The starting design was a 122-residue nanobody (VHH) directed against Protein C10 from Mollusca. All structures and outcomes described here came from computation, and none from experiment. Residues are numbered sequentially along each chain, not by an antibody scheme.

Target sequence: MAAPLQHFSLQDCKNALSDVLDALKEGENFQRLEEAKISAGNDMLRTMQIVFPVATNIQMTVIERYGFPPDGEGIIRFTQAVKMYEKQDEEIQQLNHALKTLLIPSVTVVPSGPEQHNGS

Starting design: QVQLVETGGGLVQAGGSLRLSCAASGNVSSIFMRGWYRQAPGKQRELVAAITFDGDRNYADSVQGRFTISRDNAKNAVYLQMNSLTPEDTAVYFCNAMTLGKAGGGVDYNYWGQGTQVTVSS

Predicted starting complex, target first:
């Protein structure tokens, strides 16, 4: 695959993220996504196992129009391009946050090291 | 094709700590998510910690605050730091790597290590 950064501009990134969000909210895709979210419940690990694959399958068809392979490698390259651009553009940050929120209402990133009491 | 090898299991007293390691080889650039699962006797294998290729980390409630998943991209390795261990943590621990299927009908593929025993004595 050609280098996506040469052929994937900041404006393309905004357009692609907007298109991804639109695709996830449309008709049958939204229904598939909502069914997956119901199956996962509030369990973050089940969400990663059940919701993420549904969402990324939908994303693959969108990002193909922007030159990414419609597979896992394409998703990885697209996500890394988004992360690069979101460091320099607040609209991309907001679009990427909206995407994450749509899939996982609260994405928890646990910093390395903090120990939390559990109820065992 | 992805191969996974776990190390670091063993016997430890309650309250102790262990660090598991999982080295990946093969087509590692396609890995979407790495995880640690565990399976106690007579129970279903359960996911306890996961990290996506872009660094998001999530944990089962039963281990939240006690376990930390981390990675070393140069070594293609993930680690599970397990602190404040209890006998309920006794299990065979498996590392996992998931690759995504293609659009239009591919299925996700999961690759597994052989597992490493963790035993927590009271």

The nanobody sat on a largely helical surface. In CDR1, Phe32 contacted target Phe52, Thr56 and Ile75, and Met33 contacted target Met48. In CDR2, Ala50 and Asn58 also met Met48, while Phe53 and Asp54 lay along the target helix bearing Ile76, Thr79 and Lys83. CDR3 placed Leu100 among target Thr56, Met60, Gly72 and Ile75, with Lys102 and Ala103 at the target's Pro70–Asp71 loop and Asp108 on target Pro53. From the framework, Tyr37 hydrogen-bonded to target Gln49, and Leu47 rested on target Leu45 and Gln49.

Each mutant was built on, and compared with, the current lead, initially this design. Substitutions always refer to the binder.

## Mutant 1: F32Y+D54Y+L100F

Phe32 and Leu100 had shared target Thr56 and Ile75, and Asp54 had touched target Thr79 and Lys83. Predicted affinity fell sharply. In a shifted pose, Tyr32 hydrogen-bonded to the backbone of target Met48, Tyr54 stayed on Thr79, and Phe100 reached target Phe52 but lost Thr56 and Met60. The larger side chains may have fitted poorly together, though none could be blamed individually.

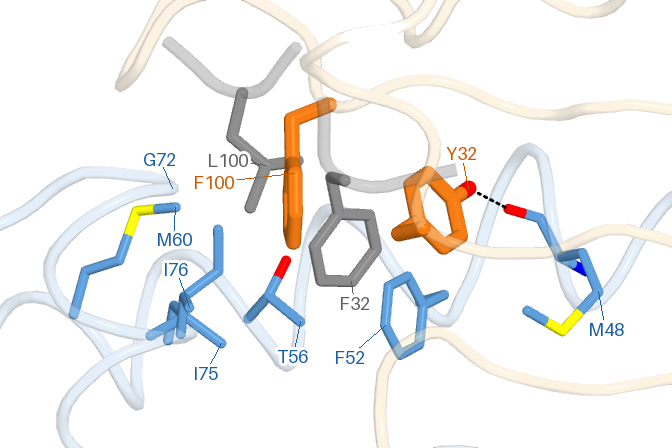
L100F and F32Y near target Phe52, Thr56, Met60 and Ile75, with old side chains gray, new ones orange and target residues blue. Throughout, dashed lines are the polar contacts of just the one model drawn; the text counts only contacts that most of the models share.

## Mutant 2: F32Y+T52F+Y59L

Besides CDR1 Phe32, this mutant replaced CDR2 Thr52, which grazed target Met48 and Phe52, and Tyr59, which grazed target Leu45. The combination was predicted to be deleterious. The new phenylalanine reached target Ile104, Tyr32 lacked the Thr56 contact, and Leu59 made little contact. As the pose moved, the binder also lost packing on target Met44, Leu45 and Met48, which may have outweighed its gains.

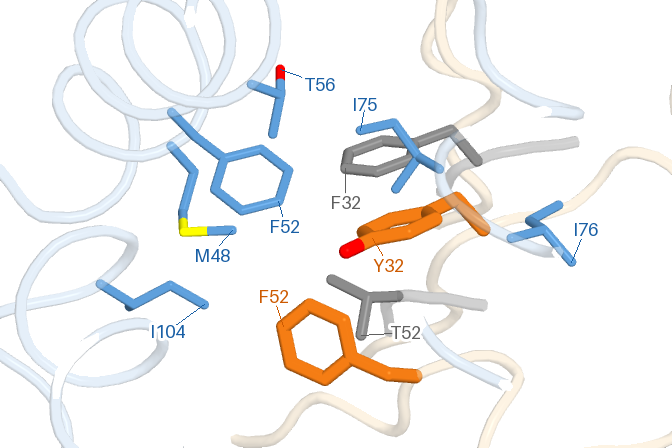
F32Y and T52F with target Met48, Phe52, Ile75 and Ile104.

## Mutant 3: F32L+F53L+A103L

Phe32 had packed around target Phe52, Phe53 on target Ile76 and Thr79, and Ala103 on target Met60 and Pro70. The modelled interaction got weaker. Leu32 retained only Ile75, whereas Leu53 kept the old contacts and added Ile75. Leu103 preserved a backbone hydrogen bond to Pro70 but packed on target Thr61 instead. Reduced packing at position 32 and crowding at 103 were both plausible causes.

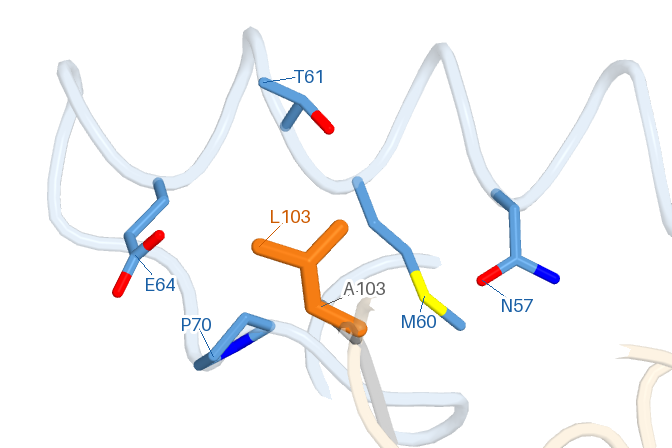
A103L beside target Met60, Thr61 and Pro70.

## Mutant 4: L100I

CDR3 Leu100, nestled among target Thr56, Met60, Gly72 and Ile75, was exchanged for its isomer. This was predicted to destabilize the complex severely. Ile100 touched only Thr56 and Gly72, and binder Ala103 lost its packing on target Pro70. Isoleucine branches closer to the backbone than leucine does, so its shape probably suited the site less well despite similar hydrophobicity.

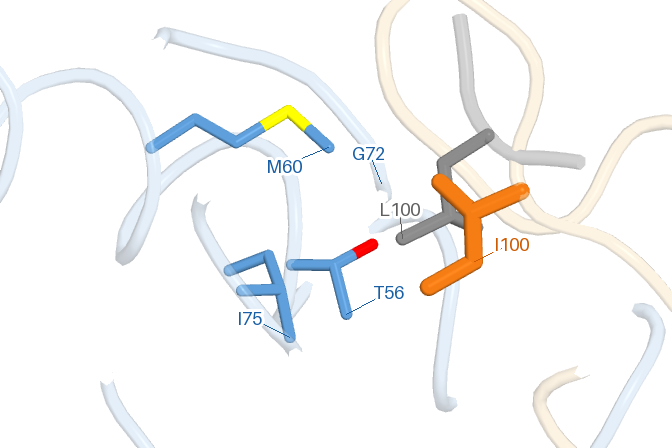
L100I among target Thr56, Met60, Gly72 and Ile75.

## Mutant 5: G101S

CDR3 Gly101 had lain in faint contact with target Met60, Asp71 and Gly72. Serine here was predicted to diminish binding greatly. Although Ser101 made a backbone hydrogen bond with Gly72, the pose shifted, separating binder Phe32 from target Thr56 and binder Leu47 from target Leu45. The loop may have needed a backbone conformation that comes easily only to glycine.

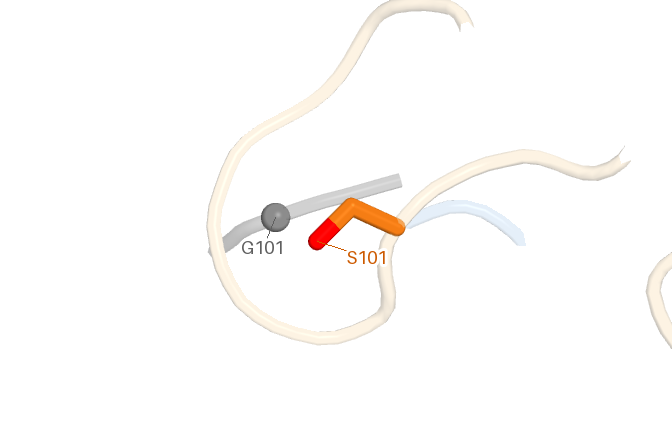
G101S, with no target residue near enough to draw.

## Mutant 6: G101I

The same glycine, at the edge of target Met60, Asp71 and Gly72, became isoleucine. The substitution was predicted to be strongly deleterious. The complex could not be modelled with confidence, leaving no contacts to interpret. A bulky, β-branched residue would be expected to restrict the loop even more than serine.

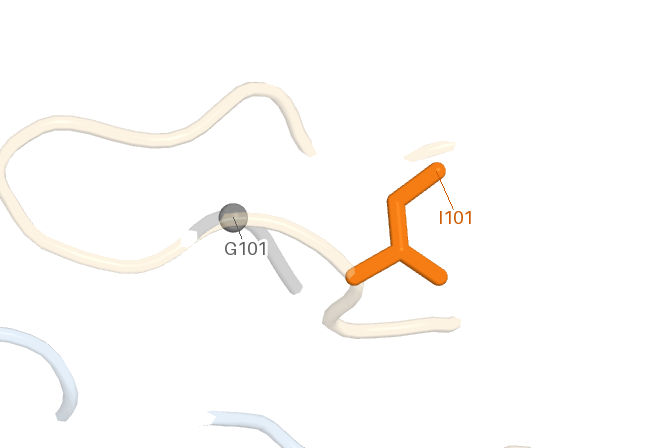
G101I, shown without target residues because none was close enough.

## Mutant 7: G101R

Arginine next replaced Gly101, which had skimmed the target near the acidic Asp71. A steep fall in predicted affinity followed. Arg101 formed no salt bridge and only brushed the same neighbors, while the displaced binder lost contacts with target Leu45, Met48 and Thr56 and gained others. That small polar, hydrophobic and charged replacements all fared badly suggested a need for glycine's flexibility or small size. The starting design remained the current lead.

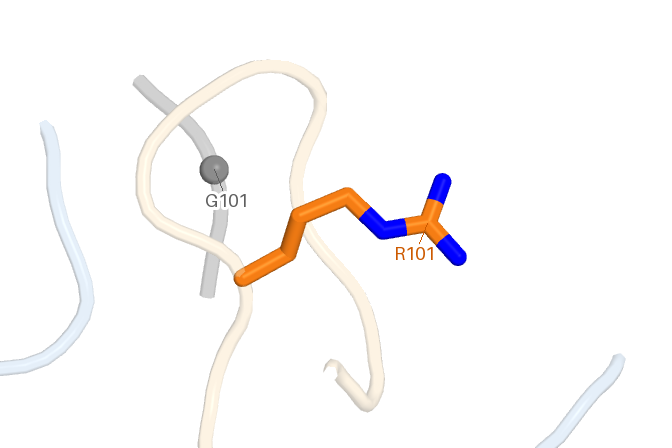
G101R, with no target residue within drawing range.

## Mutant 8: D56Y+R57I+D108I

In CDR2, Asp56 had just reached target Lys100 and Arg57 had no persistent partner; in CDR3, Asp108 lay on target Pro53. Together the substitutions were predicted to boost binding, and this mutant became the current lead.

Tyr56 packed on Lys100, Ile108 covered target Phe52 as well as Pro53, and Ile57 remained unengaged. In the adjusted pose, binder Asp54 formed a salt bridge with Lys100 and Met98 met Phe52, although some contacts with target Leu45, Met48 and Thr56 lapsed. Isoleucine plausibly suited the nonpolar Phe52–Pro53 patch better than a carboxylate, and a tyrosine ring can lie along lysine's aliphatic stem. The individual contributions were not separated.

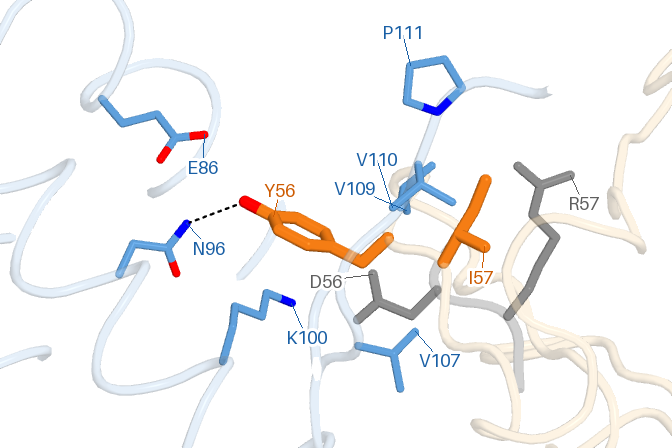
D56Y and R57I with target residues including Asn96, Lys100 and Val107.

## Mutant 9: Y56M

Tyr56, which packed on target Lys100, was changed to methionine. The modelled interaction became much weaker. The nanobody adopted a different pose, with Met56 against target Met44 and Phe52. Hydrophobicity alone was apparently insufficient, and the flat ring or its hydroxyl may have helped position CDR2.

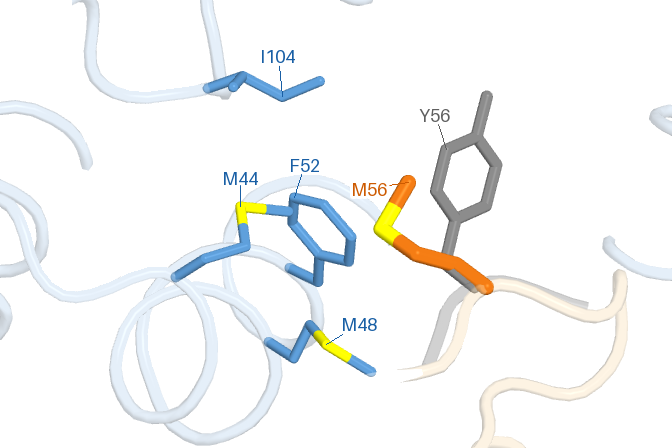
Y56M with target Met44, Met48, Phe52 and Ile104, the old binder superposed on the new pose.

## Mutant 10: V28I

CDR1 Val28 had no lasting contact with the target. Lengthening it to isoleucine was predicted to be highly deleterious. Ile28 made no lasting contact either, but the pose moved and the salt bridge from binder Asp54 to target Lys100 disappeared. The contacts did not explain so large an effect; an indirect change in CDR1 shape was one possibility.

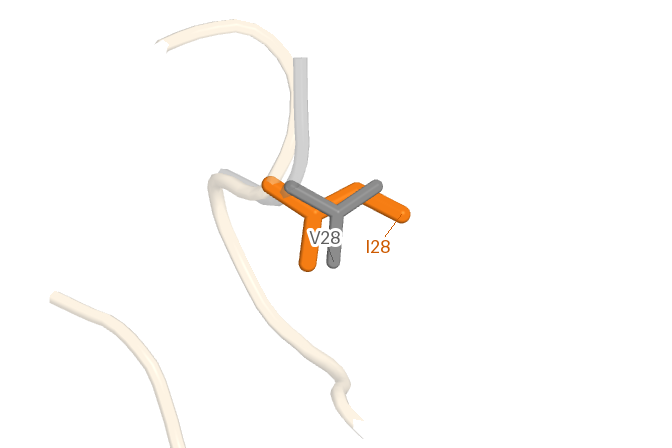
V28I, with the old binder superposed on the new pose and no target residue close enough to draw.

## Mutant 11: G106D

CDR3 Gly106 likewise lacked a regular partner on the target. With aspartate in its place, predicted affinity rose, and G106D was carried into the current lead. Asp106 made no steady contact in this model, so the interface offered no direct explanation. It may have limited the loop's flexibility or improved long-range electrostatics.

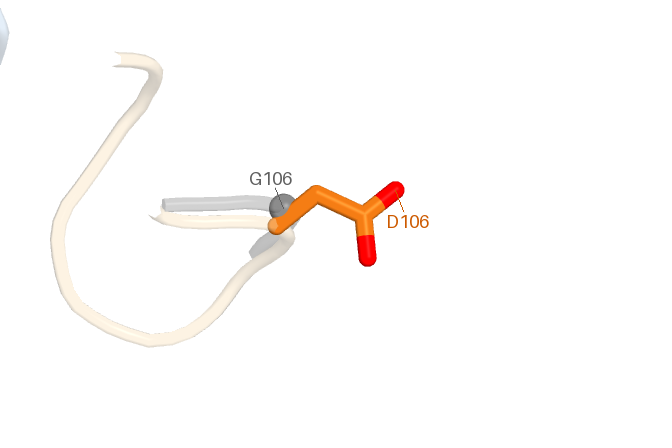
G106D, with no target residue near enough to be shown.

## Mutant 12: Y59V+L100K+K102P

Tyr59 was by now free of steady target contacts, Leu100 packed on target Phe52, Thr56, Gly72 and Ile75, and Lys102 lay against target Asp71. The set was predicted to destabilize the complex greatly. No reliable pose emerged. A charge in the largely nonpolar site of Leu100 could have been costly, as could a rigid proline beside Gly101, but neither was tested alone.

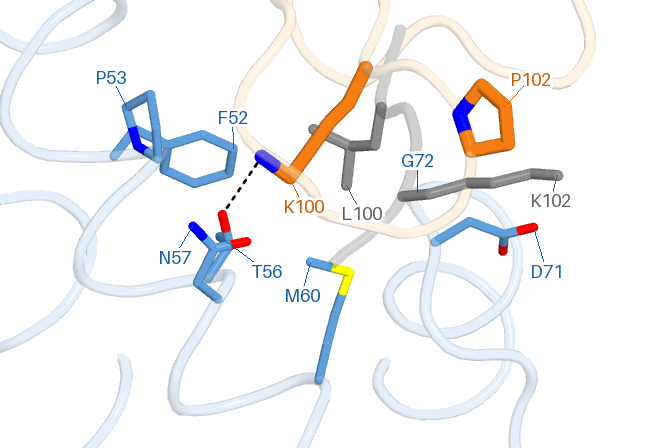
L100K and K102P near target Phe52, Thr56, Met60 and Asp71.

## Mutant 13: A103I

Ala103 had packed on target Met60 and Pro70 and shared a backbone hydrogen bond with the latter. Isoleucine was predicted to diminish binding markedly. The hydrogen bond survived, but the side chain traded Met60 for target Thr61 and the pose shifted. Leucine had made the same trade in mutant 3, suggesting that larger residues did not fit against Met60.

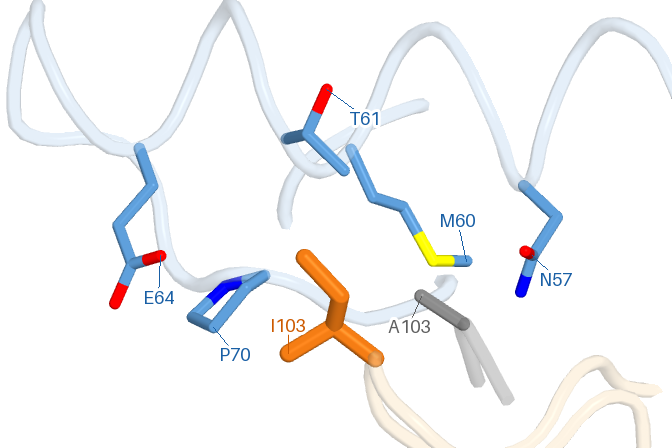
A103I next to target Met60, Thr61 and Pro70.

## Mutant 14: L100I

This substitution was repeated in the current lead, where Leu100 touched target Phe52, Thr56, Gly72 and Ile75. Predicted affinity fell, though less steeply than in mutant 4. Ile100 kept all these partners, but the pose moved and binder Val107 left target Met60. Both backgrounds thus favored leucine, probably because of its shape.

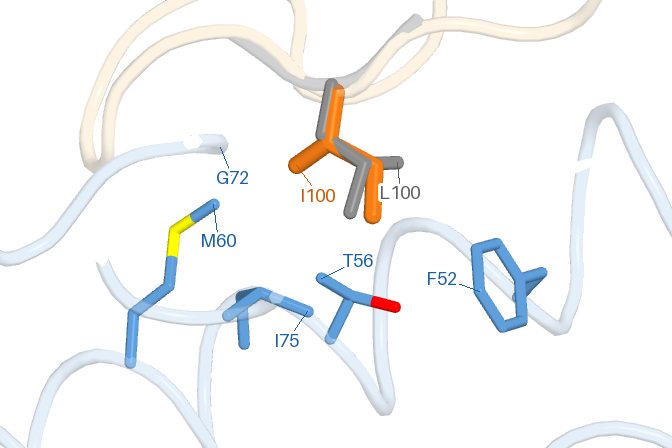
L100I with target Phe52, Thr56, Gly72 and Ile75.

## Mutant 15: S30V+Y56V+M98A

CDR1 Ser30 had brushed target Ile76, Tyr56 had rested on target Lys100, and CDR3 Met98 on target Phe52. The modelled interaction weakened substantially. Val30 reached target Glu73, but Val56 only grazed target Met48 and Ala98 had no steady contact. Shortening two packing side chains was the likely cost, consistent with the preference for tyrosine in mutant 9, though the effects were confounded.

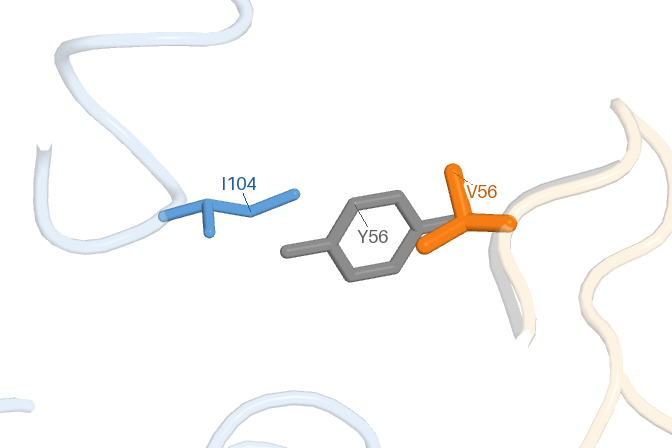
Y56V with target Ile104, the old binder superposed on the new pose.

## Mutant 16: K102R

CDR3 Lys102 had packed against target Asp71. Exchanging it for arginine was predicted to be neutral, and lysine was retained. Arg102 made the same contact, suggesting that either long, basic side chain could serve beside this acidic residue.

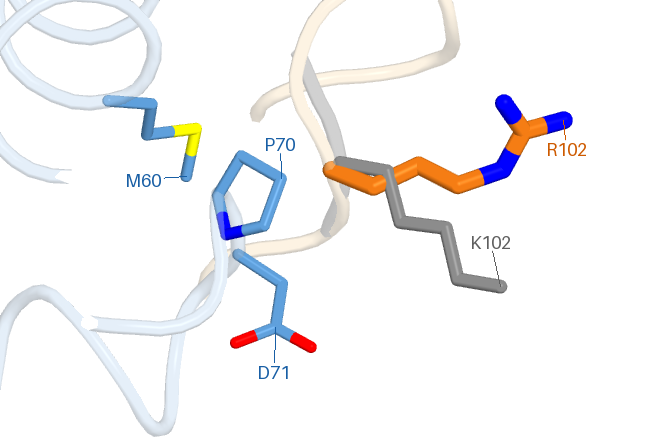
K102R near target Met60, Pro70 and Asp71.

## Mutant 17: N110L

CDR3 Asn110 had only a marginal contact with target Gln49. Leucine left predicted affinity essentially unchanged and was not adopted. Leu110 did pack on Gln49, but nonpolar contact with a polar residue at the rim presumably offered little.

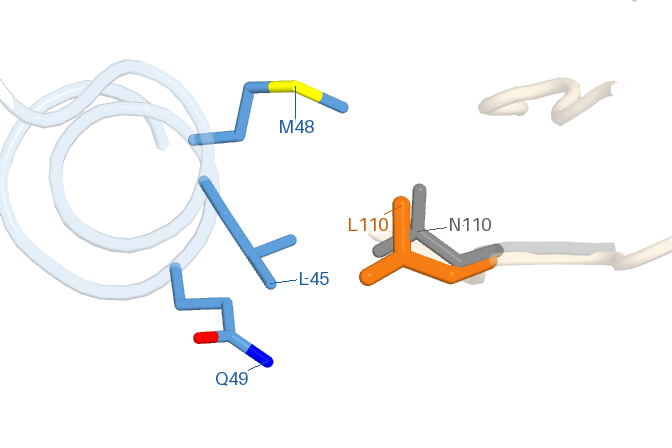
N110L beside target Leu45, Met48 and Gln49.

## Mutant 18: N58G

CDR2 Asn58, originally on target Met44 and Met48, only grazed target Ser106 in the current lead. Removing its side chain was predicted to be beneficial, and the substitution was kept. Gly58 lightly touched target Met44, Leu45 and Met48. In the shifted pose, binder Leu47 packed on target Leu45 and Gln49, and binder Thr52 on target Phe52, while binder Phe32 left Ile75. Glycine may have let CDR2 settle against this hydrophobic helix, although similar rearrangements accompanied the predicted loss in mutant 15.

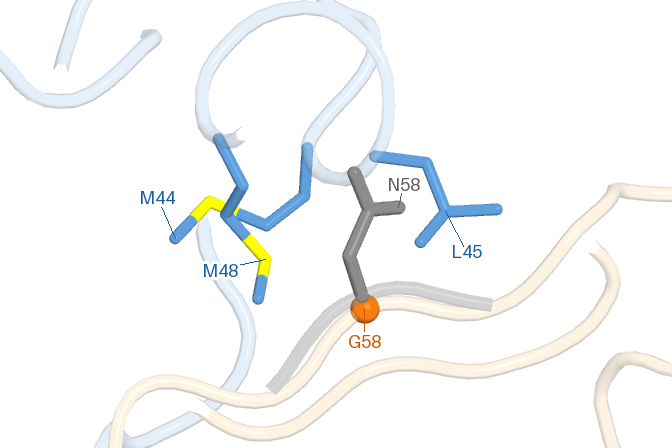
N58G with target Met44, Leu45 and Met48, the old binder superposed on the new pose.

## The final design and the target's preferences

The best design overall was mutant 18, carrying D56Y+R57I+N58G+G106D+D108I. Its predicted affinity was far above that of the starting design, and its interface was modelled with confidence.

Final design: QVQLVETGGGLVQAGGSLRLSCAASGNVSSIFMRGWYRQAPGKQRELVAAITFDGYIGYADSVQGRFTISRDNAKNAVYLQMNSLTPEDTAVYFCNAMTLGKAGGDVIYNYWGQGTQVTVSS

In this model, binder Tyr56 contacted target Met44, Phe52, Lys100 and Ile104. Binder Asp106 now formed a salt bridge with target Arg32, and the Gly105 backbone hydrogen-bonded to target Asn57. Binder Asp61 lay near target Asp43, a possible repulsion that went untested.

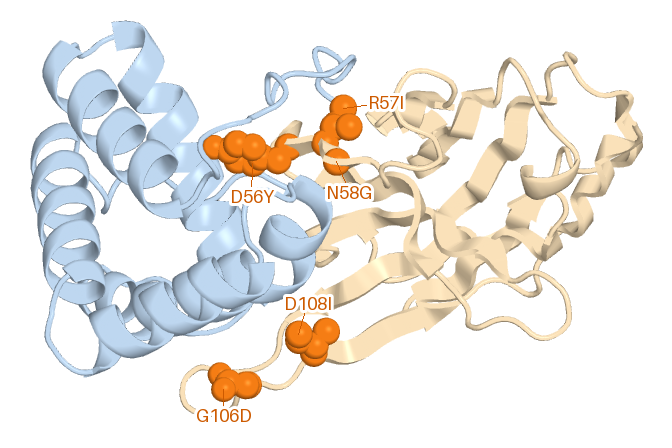
The final complex, with the target pale blue, the binder pale orange and side chains differing from the start as orange spheres.

Overall, the predictions favored well-fitted nonpolar coverage of the target's helices. Binder Phe32, Met33, Leu47 and Thr52 covered the face from target Leu45 to Phe52, and binder Phe53 covered Ile76 and Thr79. Single substitutions supported tyrosine at binder position 56, leucine at 100 against target Thr56 and Met60, glycine at 58 and 101, a small alanine at 103 beside target Pro70, and aspartate at 106. Isoleucine at 108 appeared to suit target Pro53, though it was introduced only in combination, and position 102 accepted lysine or arginine. The predictions argued against adding a side chain at 101, β-branching at 100, bulk at 103, loss of the ring at 56 and isoleucine at 28, even when a change looked conservative or added a contact.